# Reading a nanobody interface on the Uup C-terminal domain

A tryptophan, with its broad aromatic ring, stands out along one helix of the target, a protein otherwise rich in charged residues. That target is an ABC transporter Uup C-terminal domain-containing protein from Pseudomonadota, and the sequence here may be just one domain of it.

Target sequence: MAIIHELKTRRRDLLNDLDELDDSIAELTEALTGAATGDEDALDERRQHLGWLERQRAGLLVVLNETDRALLESGEDGWDSP

The binder is a nanobody (VHH) of 116 residues, with three binding loops, CDR1, CDR2 and CDR3.

Starting sequence: QLQLVESGGGLVQAGGSMRLSCAASGTISKYIMGWHRQAPGKQRELVAKIIASGTEYDDSVKGRFTISRDNTKNTVYLQMNSLKVEDTAVYYCAAGRLSDPTFPYWGQGTQVTVSS

Predicted complex (target, then binder):
Amino acid sequence: MAIIHELKTRRRDLLNDLDELDDSIAELTEALTGAATGDEDALDERRQHLGWLERQRAGLLVVLNETDRALLESGEDGWDSP
Amino acid sequence: QLQLVESGGGLVQAGGSMRLSCAASGTISKYIMGWHRQAPGKQRELVAKIIASGTEYDDSVKGRFTISRDNTKNTVYLQMNSLKVEDTAVYYCAAGRLSDPTFPYWGQGTQVTVSS
């Protein structure tokens, strides 16, 4: 069924996007813990950017949960389906 | 190095619409893509930015401008509606890595002129 295929494709894309966000958040977090003092404007910019990435991650998780719920309701790939 | 080329600028009457395009020389899916503008005598300012599931707009353009991207074409768009004379500027496409709040990659710019 075309709609189930589209939902599975969306789910895969969302998982890939989450992996990219998690990698970037980890990289930025590491850079902030290792940063030398001295440039507070640059550090503040990075902290604000990290907060923005965390909010985007939270949004992706909501969409992923909605996508999983839609797949369950379509009846082809229930929670226990391989 | 990622190269960015803007197009679609020109002259438009106030209240009109215009669509800018930004063609990238490589894959853009892992970048934050953004549009900036610089009006005469003013500092360059962020207009809009986009990642996978998120966008952010300057307050002056919310509801009027829409940023979008097509990863299969490595292209970013800025749809500008209800244009005002104060939107007159050189518009720049920019890209940066997700972990970097700055934009190290820039296009040459495209002029947008809004006449009353």

All structures and outcomes here are computed predictions about the interface, and none has been tested by experiment. Residues are numbered sequentially along each chain, not by an antibody scheme. Each variant is made from and compared with the parent sequence, the best design so far.

## The binder's CDR loops

Q: After D100E in CDR3, how well does this binder bind?

A: Probably about as well as before, by prediction. Glutamate keeps aspartate's negative charge and adds one carbon of reach. Neither the starting design nor this variant can be placed reliably on the target, so there are no contacts to compare. The parent sequence stays.

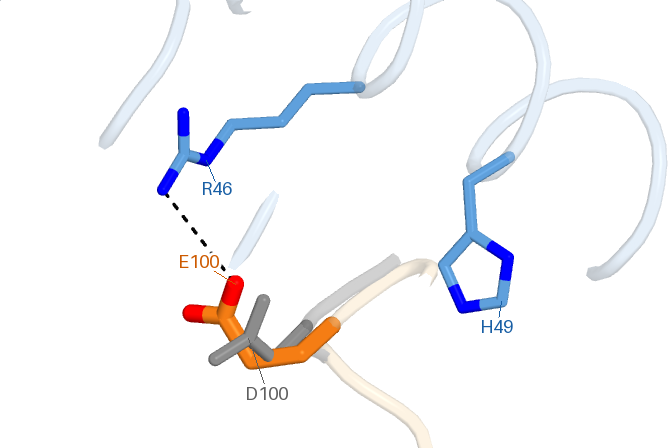
D100E is shown with target Arg46 and His49, with the old side chain in gray, the new one in orange and target residues in blue. Here and below, any dashes link polar atoms that lie close in one sampled model; the text follows the consensus of the predictions, so the two can differ.

Q: Does D100Y, at the same position, help, hurt or make no difference?

A: It is predicted to hurt. An aromatic ring replaces the acid, and the binding mode remains uncertain. Since glutamate is tolerated, charge or size may matter here, but no contact confirms it.

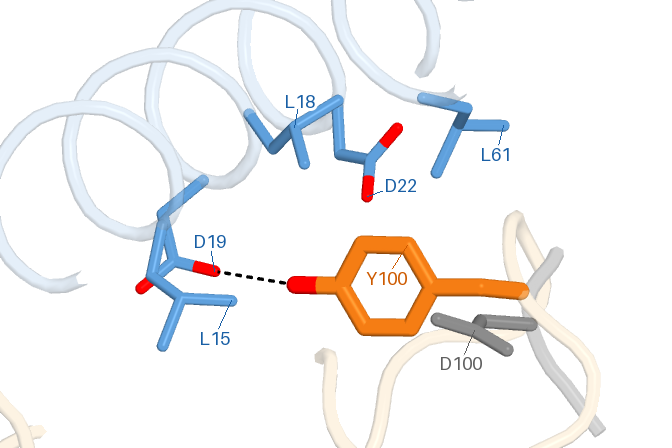
D100Y is shown with target Leu15, Leu18, Asp19, Asp22 and Leu61, with the old binder laid onto the new pose.

Q: Is the G54H+P101T variant predicted to bind more strongly?

A: No, it is expected to bind more weakly. CDR2 loses a flexible glycine and CDR3 a rigid proline, so either loop might change shape. Without a dependable pose, the two effects cannot be separated.

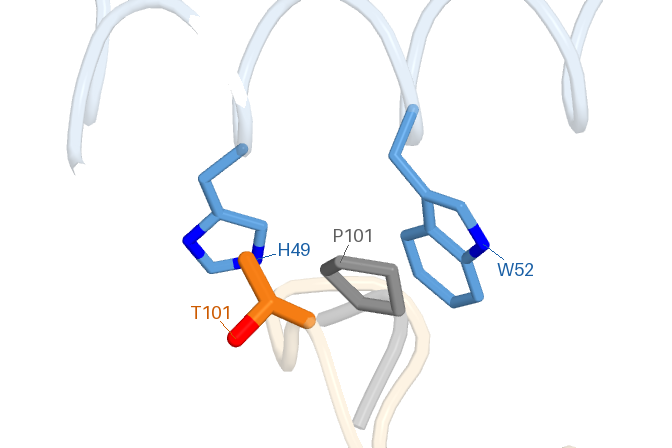
P101T is shown with target His49 and Trp52, with the old binder overlaid on the new pose.

Q: How does K30H+S53I change affinity for the target?

A: It probably leaves predicted affinity unchanged. CDR1 trades a positive lysine for a mostly neutral histidine, and CDR2 gains a hydrophobic side chain, yet the nanobody's placement stays unresolved.

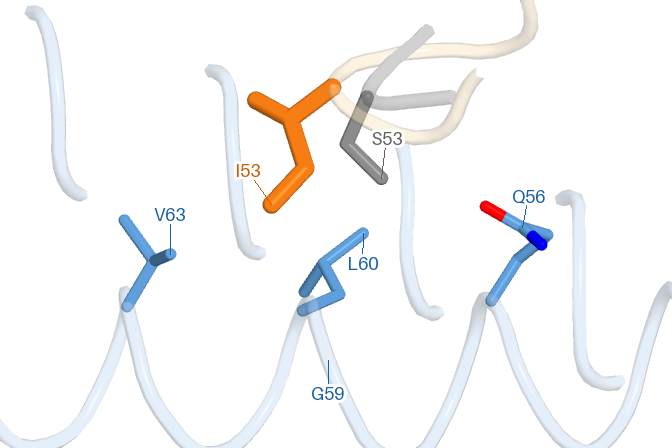
S53I is shown with target Gln56, Gly59, Leu60 and Val63.

Q: Is the effect of A52R+S53V, both in CDR2, positive, negative or null?

A: Roughly null, as computed. Arginine could in principle suit an acidic target, and valine adds nonpolar surface, but together they yield no trustworthy pose.

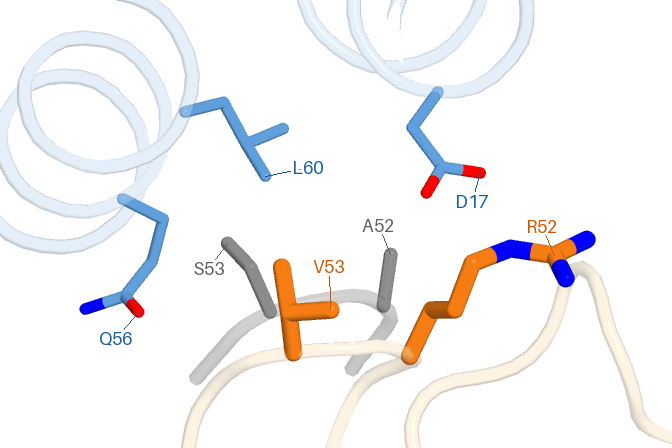
A52R+S53V is shown with target Asp17, Gln56 and Leu60.

Q: Were the binder to carry T102G in CDR3, how would it fare?

A: It is predicted to be on par with the parent sequence. Removing the threonine side chain should loosen the backbone, but the binding mode is still undefined.

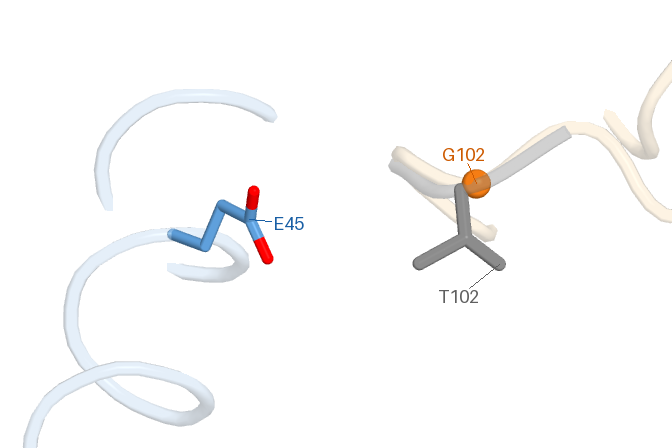
T102G is shown with target Glu45.

Q: How well does the nanobody bind after S99W in CDR3?

A: Less well than before, the prediction suggests. Tryptophan may be too bulky for a place held by a small, polar serine, though there are no reliable contacts to check this against.

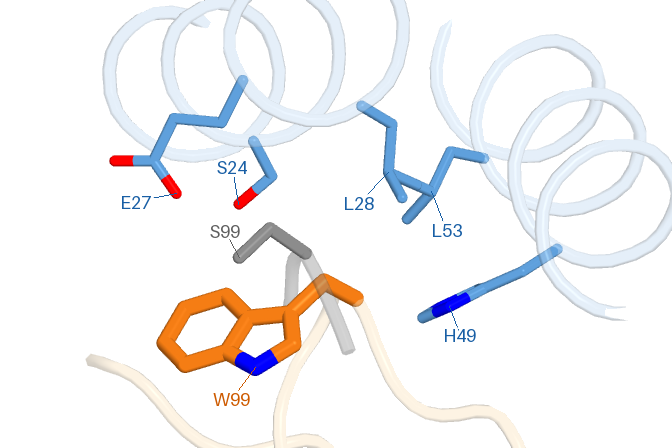
S99W is shown with target Ser24, Glu27, Leu28, His49 and Leu53.

Q: Is A52R+T102N helpful, harmful or neutral?

A: Neutral, as modelled. The CDR2 arginine now comes with a polar amide in CDR3, and again the nanobody finds no convincing position.

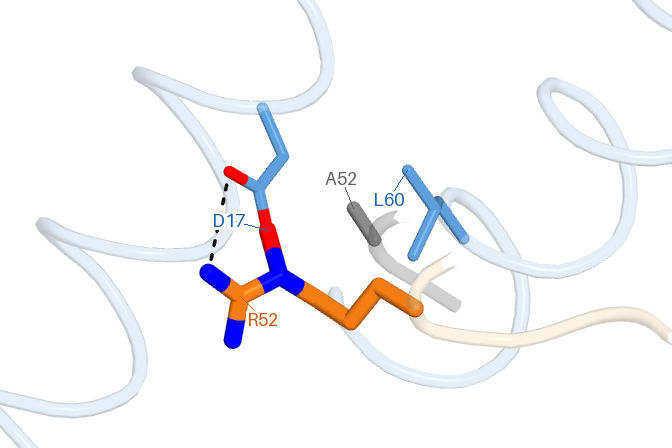
A52R is shown with target Asp17 and Leu60.

Q: Is P101K in CDR3 predicted to strengthen binding?

A: No, predicted binding is weaker, and the pose is still uncertain. Both variants that replace this proline lose ground, which suggests that its backbone constraint is useful. The starting design remains the parent sequence.

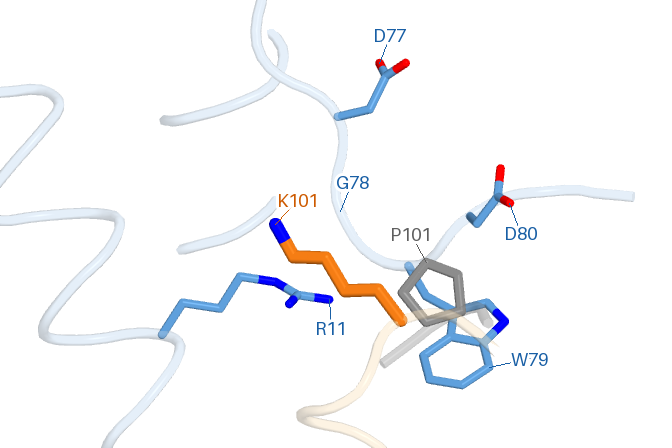
P101K is shown with target Arg11, Asp77, Gly78, Trp79 and Asp80, with the old binder laid onto the new pose.

## Around target Trp52 and Leu53

Q: What does I32L in CDR1 do to affinity?

A: It probably raises it, according to the prediction, and I32L joins the parent sequence. The nanobody now has a credible pose, with binder Leu32 resting against target Trp52. Leucine is the same size as isoleucine but branches farther from the backbone, which may let it fit the flat ring better.

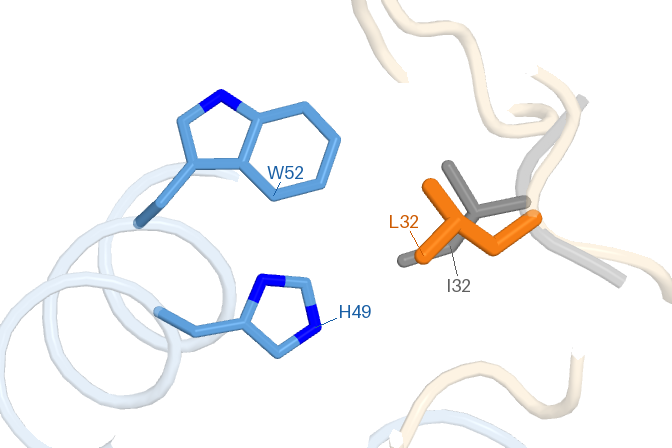
I32L is shown with target His49 and Trp52.

Q: Does the same swap in CDR2, I51L, have a positive, negative or null effect?

A: The predicted effect is strongly negative. Binder Ile51 lies against target Trp52 and Gln56, whereas with leucine the pose is no longer reliable. Hydrophobicity alone seems insufficient, and this spot may need isoleucine's particular shape. Ile51 stays.

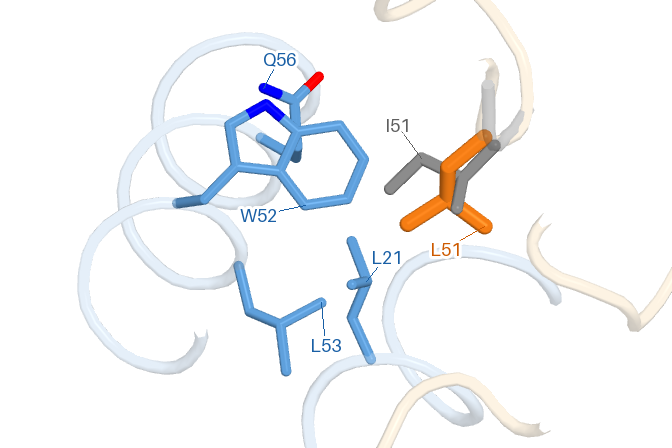
I51L is shown with target Leu21, Trp52, Leu53 and Gln56.

Q: How would a binder carrying L98I in CDR3 compare with the parent sequence?

A: Likely better, as computed, so L98I is carried forward. Binder Leu98 contacts target Glu20, while Ile98 meets target Ser24 and Leu53 instead. Both make a backbone hydrogen bond to target His49. The gain plausibly comes from giving a hydrophobic side chain a hydrophobic partner in place of an acid.

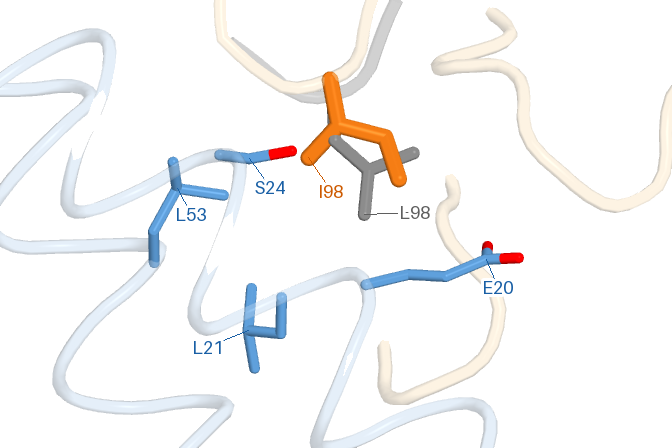
L98I is shown with target Glu20, Leu21, Ser24 and Leu53.

## CDR2 and its neighbors across the target helices

Q: After K30I+E56M, how well does the binder bind?

A: It is expected to bind about as well as before, and neither change is kept. In CDR1, Lys30 forms a salt bridge with target Glu20, while Ile30 has no lasting contact. In CDR2, Met56 lies against target Trp52 as Glu56 does, and binder Lys49 gains packing against target His49. The salt bridge may be dispensable, or the other differences may offset its loss.

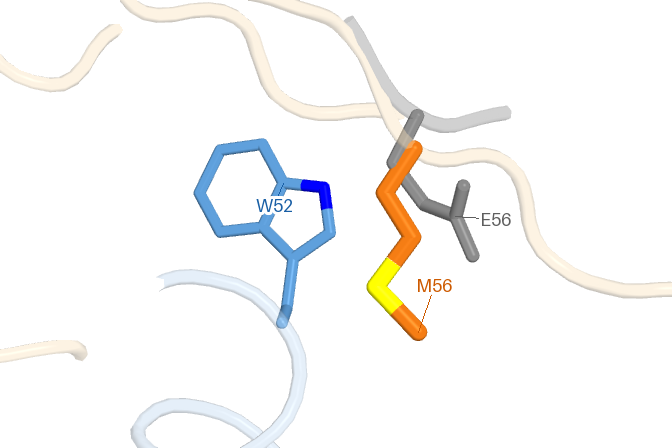
E56M is shown with target Trp52.

Q: Does E56D+T102G help, hurt or leave things as they are?

A: It helps in the prediction, and both changes enter the parent sequence. The shorter Asp56 still contacts target Trp52. In CDR3, Thr102 only grazes target Arg46, and Gly102 has no consistent partner. Binder Lys49 also loses a hydrogen bond to target His49, so the contacts do not explain the gain. T102G alone is neutral in the starting design, but that is a different background, and neither change can take the credit here.

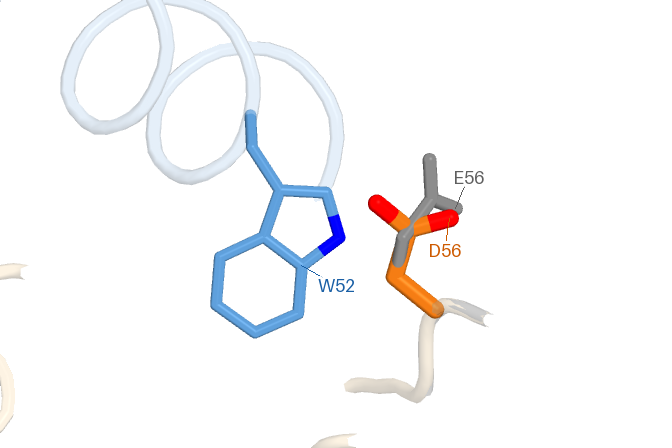
E56D is shown with target Trp52.

Q: Is A52G+G54L, within CDR2, predicted to give tighter binding?

A: No, modelled binding is far weaker. Binder Ala52 sits against target Asp17, whereas Gly52 only brushes target Glu20. Binder Gly54 scarcely reaches target Trp52 and Gln56, whereas Leu54 presses on both and on Leu53.

The pose also shifts. Binder Ser53 gains a hydrogen bond to target Asp17, and binder Arg97 and Ile98 gain packing against target Glu27. Meanwhile, binder Lys30, Ile51 and Ser99 lose their packing against target Glu20, Gln56 and Ser24, respectively. Either change could be responsible, and the new contacts apparently do not make up for the disturbed fit.

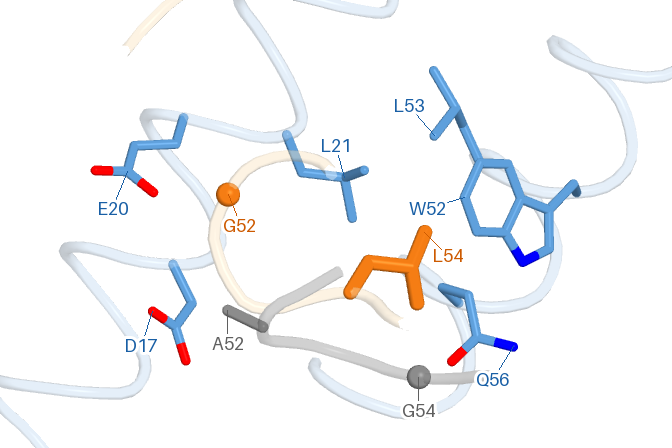
A52G+G54L is shown with target Asp17, Glu20, Leu21, Trp52, Leu53 and Gln56.

## Along the target helix from Glu45 to Gln56

Q: How does I98L+P101G in CDR3 affect affinity?

A: It lowers predicted affinity sharply. In the parent sequence, Ile98 contacts target Ser24 and Leu53 and hydrogen-bonds through its backbone to His49, while Pro101 rests on target Glu45, Arg46 and His49. The variant cannot be placed with confidence. Leu98 supports a pose in an earlier design, so glycine's flexibility is a reasonable suspect, though this pair does not isolate it.

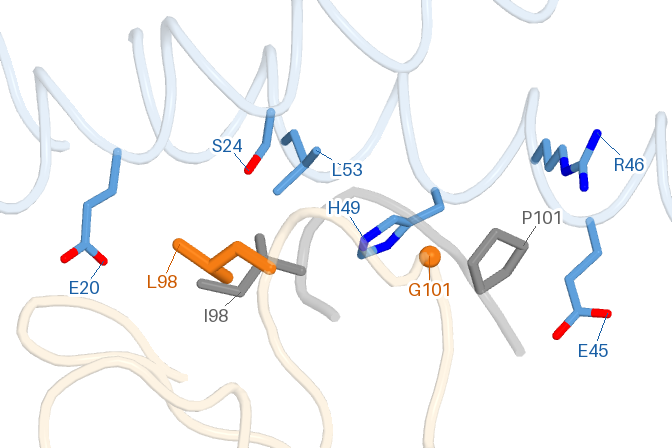
I98L+P101G is shown with target Glu20, Ser24, Glu45, Arg46, His49 and Leu53.

Q: Is the effect of I51D in CDR2 positive, negative or null?

A: Negative by a wide margin, as computed. Ile51's packing against target Trp52 and Gln56 gives way to an unresolved pose. Aspartate is short and costly to bury, and since leucine also fares badly, the position seems to need both a nonpolar surface and a specific shape.

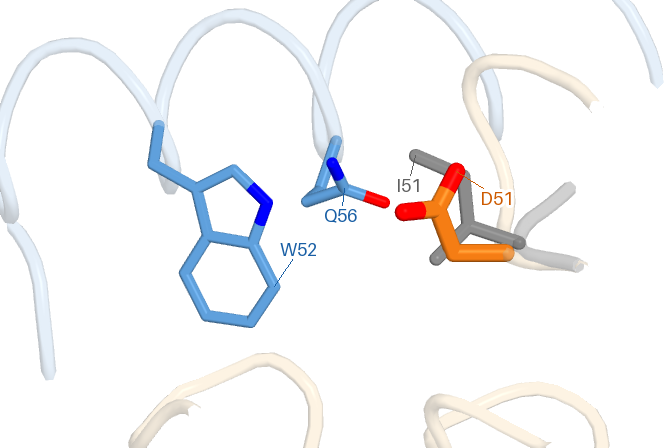
I51D is shown with target Trp52 and Gln56, with the old binder overlaid on the new pose.

Q: Were the binder to carry D56I in CDR2, how would it fare?

A: It is predicted to fare far worse than the parent sequence. Binder Asp56 touches target Trp52, but with isoleucine no dependable pose emerges. Lost charge is an incomplete explanation, because methionine is tolerated here alongside K30I. Isoleucine's branching next to the backbone may be what fits poorly.

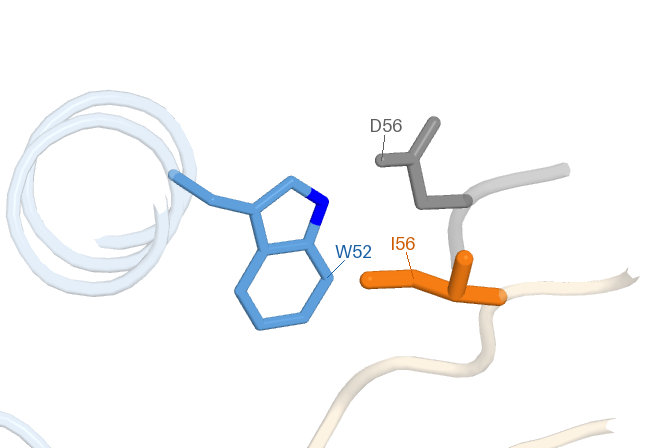
D56I is shown with target Trp52.

Q: After P101A in CDR3, how well does this binder bind?

A: Much less well than before, by prediction, so Pro101 stays. Ala101 keeps contact with target Glu45 and Arg46 but loses His49. This single change suggests that the proline ring matters, whether by reaching the histidine, by holding the loop in shape, or both.

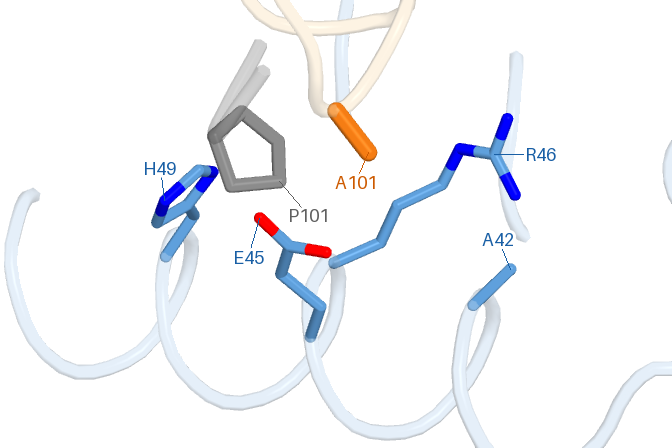
P101A is shown with target Ala42, Glu45, Arg46 and His49.

## The whole interface

The best design carries I32L+E56D+L98I+T102G. It is predicted to bind far better than the starting design, with moderate confidence in the modelled interface.

Final sequence: QLQLVESGGGLVQAGGSMRLSCAASGTISKYLMGWHRQAPGKQRELVAKIIASGTDYDDSVKGRFTISRDNTKNTVYLQMNSLKVEDTAVYYCAAGRISDPGFPYWGQGTQVTVSS

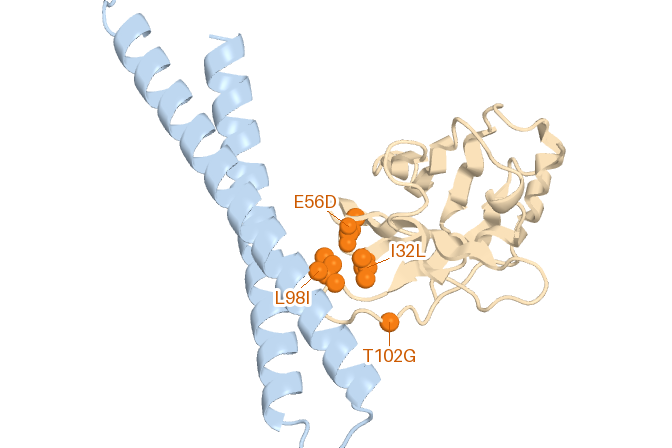
The final complex is shown with the target in pale blue, the binder in pale orange and the side chains that differ from the start as orange spheres.

The predictions favor a binder that surrounds target Trp52, here with Leu32, Lys49, Ile51 and Asp56. Branching appears to matter, since leucine is preferred at binder position 32 and isoleucine at 51. At binder position 56, aspartate does best, in combination with Gly102, while glutamate and methionine also maintain the contact.

In CDR3, they favor Ile98 against target Ser24 and Leu53, with its backbone bonded to target His49, and a rigid Pro101 against target Glu45, Arg46 and His49. Positive and polar side chains meet the target's acids: binder Lys30 pairs with Glu20, and binder Arg97 and Ser99 with Glu27, although Lys30 may be replaceable. The binder's small Ala52 and Ser53 rest against target Asp17 and Leu60, respectively.

The predictions argue against replacing binder Ile51 or Pro101, placing isoleucine at 56, or combining Gly52 with Leu54. Large aromatic residues at 99 and 100 are also disfavored, on the weaker evidence of designs with uncertain poses. Overall, they favor small adjustments of side-chain shape over added bulk.